# Designing an antibody against a VapC toxin

The target is a VapC family toxin from a type II toxin-antitoxin system of Actinomycetota. Its binding site combines nonpolar side chains from helices and loops with several charged residues.

Target sequence: MLVIDASATTALCLAEDGFDLVSDTLVAPMLLRSEVLSALQGMQWRREIDPRLADIGVDRLLAAPVRLVRRLEVWRRARDVAQSLGWAKTYDAEYVALAQLHAVPLLTIDDRMRRRVESLIQVRTPSDLPR

Starting antibody Fv: VH: DVQLQESGPSLVKPSQTLSLTCSVTGDSFTFNSRSWIRKFPGNRLEYMGYVLFSGWIIYNPSLKSRISITRDTSKNQYYLDLNSVTTEDTATYYCANRKLEYWGQGTLVTVSA VL: DIVLTQSPATLSVTPGNSVSLSCRASQSVGKKLHWYQQKSHESPRLLIKFADQLQSGIPSRFSGSGSGTDFTLSINSVETEDFGMYFCQQSKGLVLTFGGGTKLEIK

Predicted complex (target, then binder):
Amino acid sequence: MLVIDASATTALCLAEDGFDLVSDTLVAPMLLRSEVLSALQGMQWRREIDPRLADIGVDRLLAAPVRLVRRLEVWRRARDVAQSLGWAKTYDAEYVALAQLHAVPLLTIDDRMRRRVESLIQVRTPSDLPR
Amino acid sequence: DVQLQESGPSLVKPSQTLSLTCSVTGDSFTFNSRSWIRKFPGNRLEYMGYVLFSGWIIYNPSLKSRISITRDTSKNQYYLDLNSVTTEDTATYYCANRKLEYWGQGTLVTVSA
Amino acid sequence: DIVLTQSPATLSVTPGNSVSLSCRASQSVGKKLHWYQQKSHESPRLLIKFADQLQSGIPSRFSGSGSGTDFTLSINSVETEDFGMYFCQQSKGLVLTFGGGTKLEIK
Repeated sequence: MLVIDASATTALCLAEDGFDLVSDTLVAPMLLRSEVLSALQGMQWRREIDPRLADIGVDRLLAAPVRLVRRLEVWRRARDVAQSLGWAKTYDAEYVALAQLHAVPLLTIDDRMRRRVESLIQVRTPSDLPR
Repeated sequence: DVQLQESGPSLVKPSQTLSLTCSVTGDSFTFNSRSWIRKFPGNRLEYMGYVLFSGWIIYNPSLKSRISITRDTSKNQYYLDLNSVTTEDTATYYCANRKLEYWGQGTLVTVSA
Repeated sequence: DIVLTQSPATLSVTPGNSVSLSCRASQSVGKKLHWYQQKSHESPRLLIKFADQLQSGIPSRFSGSGSGTDFTLSINSVETEDFGMYFCQQSKGLVLTFGGGTKLEIK
């Protein structure tokens, strides 16, 4: 089981193989869908992807095999995490909180996220995943 | 039509870094990923690794300490660097999409003193 | 790693005859097994995807079968343009692997 963040999820939505690249059970906060949808829209707006690829990405997001967790404990812990790391916002801290609550690693491709949270949780990158 | 083309030096000295470029032309809607594969003398194929447009990267563990796959999204170019080469790295190098449906024509790189 | 073993290593055939090439995986790959042809001085060409699905533009004399660990590529009535190397490749693992190849040559 892995917590997956918006960076990794966006990448998989745009991958030729989709979520077949990951065999683990994936979990995330409810926030995930809003963040990935916004990321796809931003990429299209900046012309990093065309509208057709963006539509495919959205379809894959809506069908993604990610279990969305809706628990008030995540929000309370997320605030504690943000305070301990000196963060003004709690959005990224929700992923850290969920990883702590389930005692599982966070999957990310965002190097800044990795560096900021690796003192609190186990972090996995694509190359760290089982073959 | 999607076209993939490898470019770089055909001769590299031992201990140097082998550096190759994969350029993509044609239909950009279909594939935002690049795999690197090499074929040794004797017809053995080895999958080297893969990069997604968005930064998802997978390396073959046998090469993990020496390989780097990077991209320049503004040029639609993908790069392979293989450090500390030996004569055993002599091979024809190919780029392809993740599903290996579209292959470049290949470039022979010889590693010799 | 998932090891693919191809047999025979070399297969000599008179044009017009039919042949079968074998690929065995060290563990189950389901239907995630693909077949490639590589002629001299050319890049590999995808023939069969997902064990038995003929790739667009490939002649119908090529066919594939199998699942799990045992797979076969069949060529009915081999033509002179079919001589070359044949590779199987699995896509179940994150790191793709290839078989050692079968050389199809004129008898």

Numbering runs sequentially along each chain. At the start, heavy-chain Trp56 lies against a nonpolar target patch that includes Ala11, Leu12, Val22, Ile109 and Pro126. The first and third heavy-chain binding loops meet the target's acidic Glu16 and Asp17, while light-chain Leu94 touches target Leu21 and Leu129. All structures and outcomes here are computed, not measured.

## The acidic loop and the nonpolar patch

Trial 1. Is the heavy-chain Ser33 to Ala variant a stronger or weaker binder than its parent, the starting design?

Result: Weaker, by prediction, so serine stays. Its hydroxyl hydrogen-bonds to target Glu16, which alanine cannot do. That may explain the loss, although the variant cannot be placed reliably on the target.

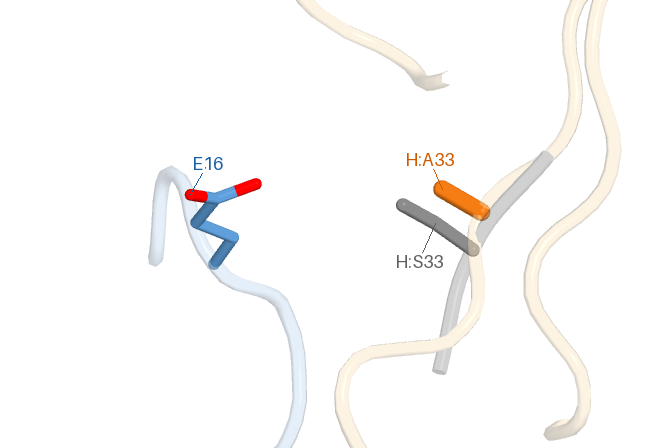
Heavy-chain Ser33 to Ala beside target Glu16, with the old side chain gray, the new one orange and the target blue. Each close-up shows one of several predicted models, with close polar atoms joined by dashes; a bond that most other predictions lack is treated as absent in the text.

Trial 2. Is binding worse or better with heavy-chain Ile58 to Val?

Result: Predicted to be better, and this becomes the parent. The smaller valine still rests on target Pro126. Heavy-chain Arg98 now reaches target Leu21 and heavy-chain Lys99 forms a salt bridge with target Asp17, while heavy-chain Ser33 loses its hydrogen bond. Trimming one carbon may let the loops settle differently.

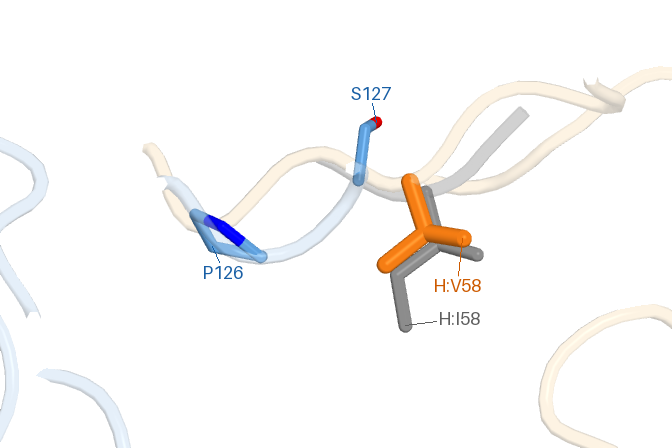
Heavy-chain Ile58 to Val beside target Pro126 and Ser127.

Trial 3. How does a variant with heavy-chain Phe53 to His, Trp56 to Phe, Asn97 to Asp and Lys99 to His stack up against the parent?

Result: Far behind in predicted binding, and it is dropped. No dependable pose emerges. Shrinking heavy-chain Trp56 could uncover the nonpolar patch, and losing lysine while adding aspartate should suit the acidic target loop poorly, but no mutation is isolated.

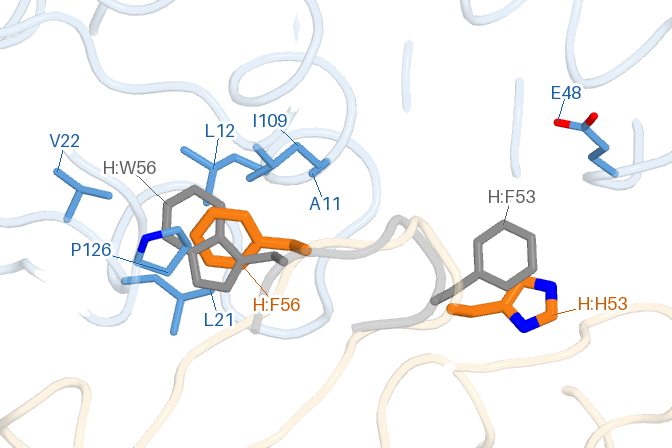
Heavy-chain Trp56 to Phe and Phe53 to His, with target residues including Ala11, Leu12 and Ile109.

Trial 4. Does binding get worse or better with heavy-chain Phe31 to Leu, Ser54 to Asn and Arg98 to His, plus light-chain Gly93 to Asp?

Result: Much worse, the prediction says, so the parent stands. Heavy-chain Arg98 pairs with target Asp17 and lies against Leu21, roles that a shorter, mostly neutral histidine would struggle to fill. With four mutations and an uncertain pose, this is only one possible cause.

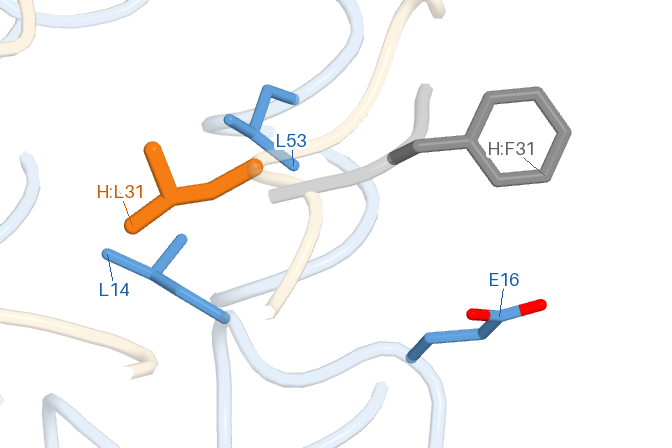
Heavy-chain Phe31 to Leu, laid onto the parent's pose, with target Leu14, Glu16 and Leu53.

Trial 5. Is the heavy-chain Ser54 to Arg variant a stronger or weaker binder than the parent?

Result: Neither; it is predicted to be about on par, and serine stays. Serine touches target Ala11, whereas arginine finds no lasting partner. The small contact seems dispensable, and the long charged side chain may simply face solvent.

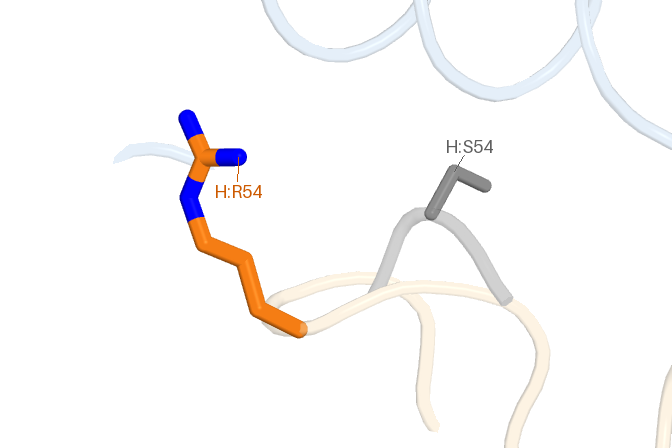
Heavy-chain Ser54 to Arg, with the parent laid onto the new pose.

Trial 6. Is binding worse or better with heavy-chain Val58 to Gln?

Result: Predicted to be worse, so valine stays. Glutamine only grazes target Pro126 and Ser127, and heavy-chain Trp56 loses target Leu129. A compact nonpolar group probably suits the proline ring better, and a new hydrogen bond from heavy-chain Lys64 to target Ser127 does not compensate.

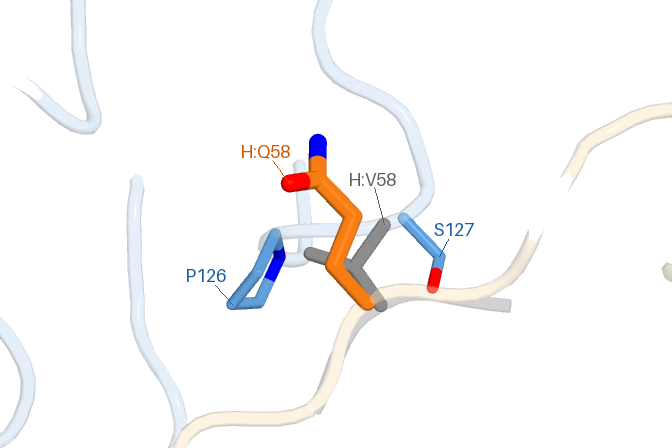
Heavy-chain Val58 to Gln beside target Pro126 and Ser127.

## The light-chain loops

Trial 7. How does light-chain Leu96 to Phe stack up against the parent?

Result: Ahead in predicted binding, and it is carried forward. Neither side chain holds a target contact, but nearby light-chain Leu94 gains contacts with target Ser127 and Arg131. The larger ring may act indirectly by positioning its loop.

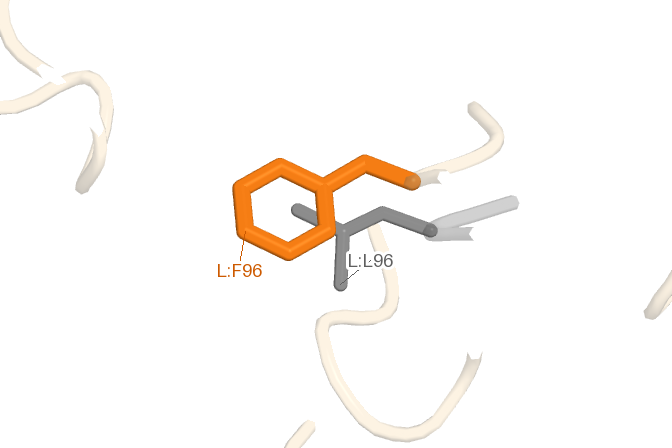
Close-up of light-chain Leu96 to Phe.

Trial 8. Does binding get worse or better with light-chain Lys32 to Arg?

Result: Most likely neither, as modelled, and lysine stays. Both residues are positive and neither engages the target consistently, so there appears to be little to change.

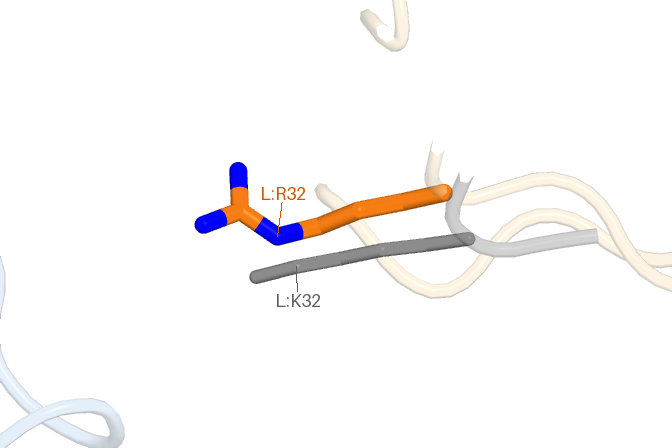
Close-up of light-chain Lys32 to Arg.

## The heavy-chain loops and their neighbors

Trial 9. Is a variant with heavy-chain Asn32 to Lys, Ser33 to Ala and Gly55 to Asn, plus light-chain Val95 to Ile, stronger or weaker than the parent?

Result: Stronger, by prediction, and all four mutations are kept. The pose shifts. Heavy-chain position 32 trades a hydrogen bond to the backbone of target Leu14 for contact with Glu16, whose charge complements lysine. Heavy-chain Asn55 lies against target Ile109 and hydrogen-bonds to its backbone, where glycine hardly reaches, and light-chain Ile95 picks up target Pro130.

No single mutation can take the credit. Heavy-chain Ala33, unfavorable in trial 1, may be tolerated because this parent's serine has already lost its hydrogen bond.

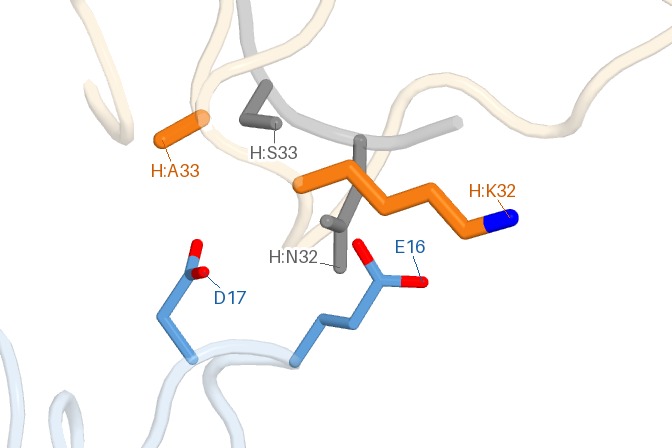
Heavy-chain Asn32 to Lys and Ser33 to Ala near target Glu16 and Asp17, with the parent laid onto the new pose.

Trial 10. Is binding worse or better with heavy-chain Ile57 to Pro?

Result: Predicted to be far worse, so isoleucine stays. Its backbone can hydrogen-bond to that of target Ser127, though not in every model of the parent. Proline, which lacks an amide hydrogen and restricts the backbone, only skims target Pro126 and Ser127. It probably distorts the loop, since the pose shifts and heavy-chain Phe31 and Asn55 lose hydrogen bonds to the target.

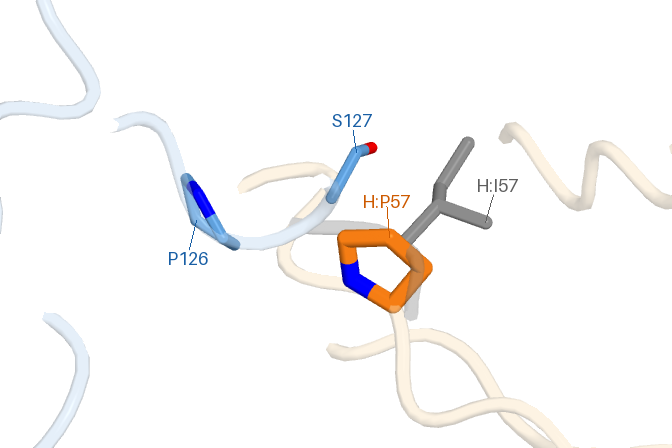
Heavy-chain Ile57 to Pro beside target Pro126 and Ser127.

Trial 11. How does a variant with heavy-chain Tyr50 to Leu, Trp56 to Tyr, Tyr59 to Ser and Arg98 to Pro compare with the parent?

Result: Far behind in computed binding, and it is discarded. It has no trustworthy pose. The mutations replace the tryptophan covering the nonpolar patch, two side chains touching target Leu21, and a salt bridge to target Asp17. Their separate costs are unknown.

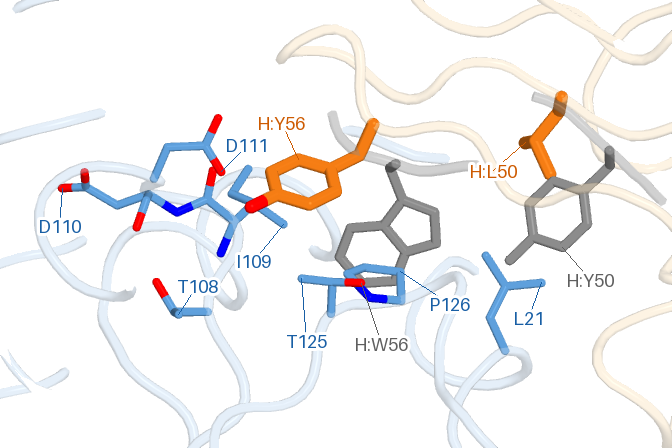
Heavy-chain Trp56 to Tyr and Tyr50 to Leu, with target residues including Leu21, Ile109 and Pro126.

Trial 12. Does binding get worse or better with heavy-chain Asn55 to Leu?

Result: Better, the prediction says, and this becomes the parent. Leucine gives up the hydrogen bond to target Ile109 but stays against that residue, and heavy-chain Phe53 joins it there. Nonpolar packing seems to outweigh both that bond and the salt bridge that heavy-chain Arg98 loses with target Asp17.

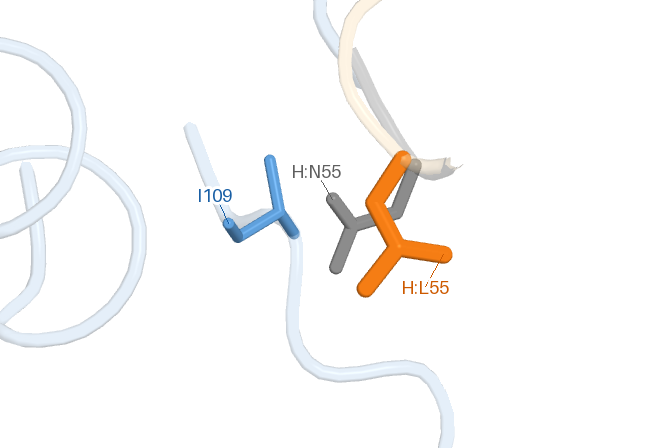
Heavy-chain Asn55 to Leu beside target Ile109.

## The surfaces around target Leu21, Ile109 and Glu16

Trial 13. Is the light-chain Leu94 to Val variant a stronger or weaker binder than the parent?

Result: Much weaker, by prediction, so leucine stays. It nestles among target Leu21, Val22, Ser23 and Leu129, whereas valine makes only glancing contacts. Three other binder residues also lose target Pro130. Valine is nonpolar too, but apparently too short.

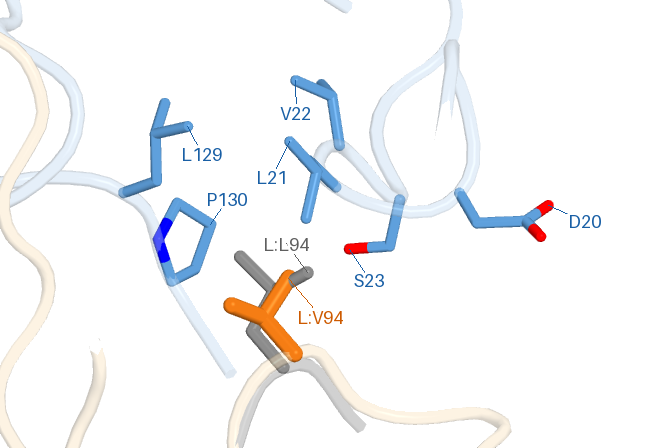
Light-chain Leu94 to Val, with target residues including Leu21, Val22, Ser23 and Leu129.

Trial 14. Is binding worse or better with heavy-chain Leu52 to Tyr?

Result: Predicted to be worse, and the parent stands. Leucine touches target Ala15, while tyrosine also reaches Ala11 and Leu21 and hydrogen-bonds to the backbones of both alanines. These gains do not explain the outcome. The ring may displace its neighbors, as heavy-chain Phe53 loses target Ile109 and light-chain Leu94 loses target Leu21.

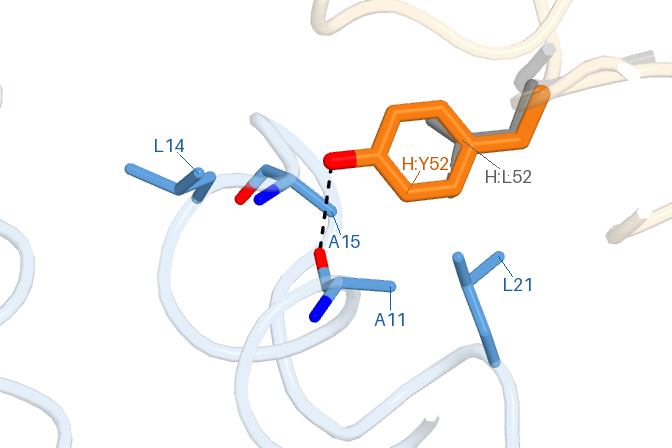
Heavy-chain Leu52 to Tyr with target Ala11, Leu14, Ala15 and Leu21.

Trial 15. How does a variant with heavy-chain Leu52 to Phe, Phe53 to Leu and Leu55 to Asp, plus light-chain Leu94 to Lys, stack up against the parent?

Result: Behind in predicted binding, and it is not kept. Heavy-chain Phe52 gains contacts, but heavy-chain Leu53 scarcely reaches target Ala11 and Ile109, and aspartate puts a charge against the latter. Light-chain Lys94 trades leucine's packing for hydrogen bonds to the backbones of target Ser127 and Leu129. Poorer nonpolar contact is a plausible shared cause.

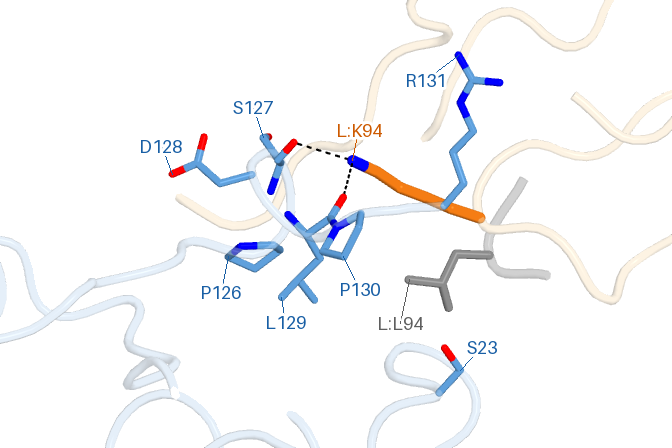
Light-chain Leu94 to Lys, with target residues including Ser127, Leu129 and Arg131.

Trial 16. Does binding get worse or better with heavy-chain Leu55 to Asp alone?

Result: Far worse, as modelled, so leucine stays. Aspartate still meets target Ile109, but shielding a charge from water against a nonpolar side chain is probably costly, and heavy-chain Phe53 loses its contact there. The milder loss in trial 15 suggests that the accompanying mutations soften this penalty.

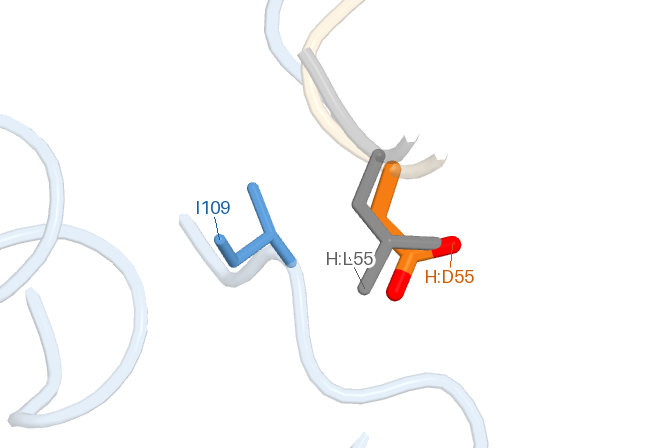
Heavy-chain Leu55 to Asp beside target Ile109.

Trial 17. Is the heavy-chain Ala33 to Asn variant a stronger or weaker binder than the parent?

Result: Much weaker, by prediction, and alanine stays. Alanine merely brushes target Asp17, and asparagine target Glu16. However, heavy-chain Phe31 loses its backbone hydrogen bond to Glu16, and heavy-chain Lys32 loses its salt bridge to it. A side chain larger than alanine or serine may push this loop out of place.

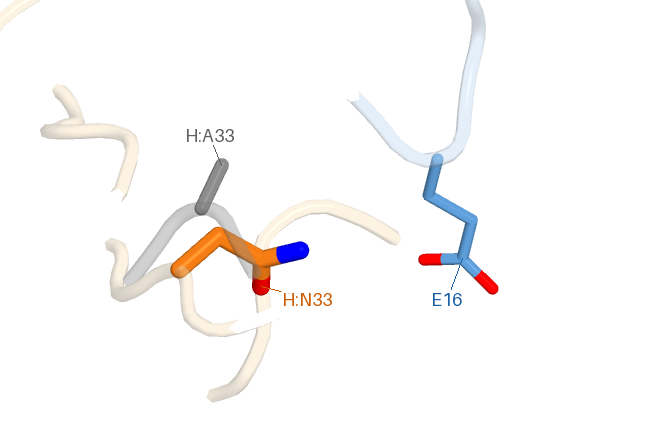
Heavy-chain Ala33 to Asn near target Glu16, with the parent laid onto the new pose.

## The whole interface

The best design comes from trial 12 and is predicted to bind far better than the start. It carries heavy-chain Asn32 to Lys, Ser33 to Ala, Gly55 to Leu and Ile58 to Val, with light-chain Val95 to Ile and Leu96 to Phe.

Final sequence: VH: DVQLQESGPSLVKPSQTLSLTCSVTGDSFTFKARSWIRKFPGNRLEYMGYVLFSLWIVYNPSLKSRISITRDTSKNQYYLDLNSVTTEDTATYYCANRKLEYWGQGTLVTVSA VL: DIVLTQSPATLSVTPGNSVSLSCRASQSVGKKLHWYQQKSHESPRLLIKFADQLQSGIPSRFSGSGSGTDFTLSINSVETEDFGMYFCQQSKGLIFTFGGGTKLEIK

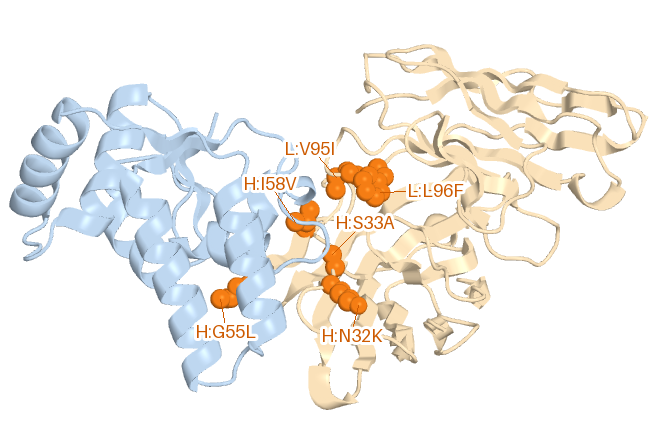
The final complex, with the target pale blue, the binder pale orange and side chains that differ from the start as orange spheres.

The predictions favor well-fitted nonpolar side chains: heavy-chain Leu55 and Phe53 on target Ile109, compact heavy-chain Val58 on target Pro126 and Pro130, and light-chain Leu94 between target Leu21 and Leu129, perhaps supported by light-chain Phe96. Heavy-chain Trp56 makes the broadest contact, although it is only ever replaced alongside other residues.

At the acidic loop, they favor heavy-chain Phe31 and positive Lys32 holding target Glu16, with a small neighbor at position 33, and heavy-chain Arg98 lying across target Asp17 and Leu21. In the heavy chain they argue against aspartate at 55, proline at 57, glutamine at 58 and tyrosine at 52, and in the light chain against shortening Leu94. Extra hydrogen bonds are not expected to help here when they cost nonpolar packing.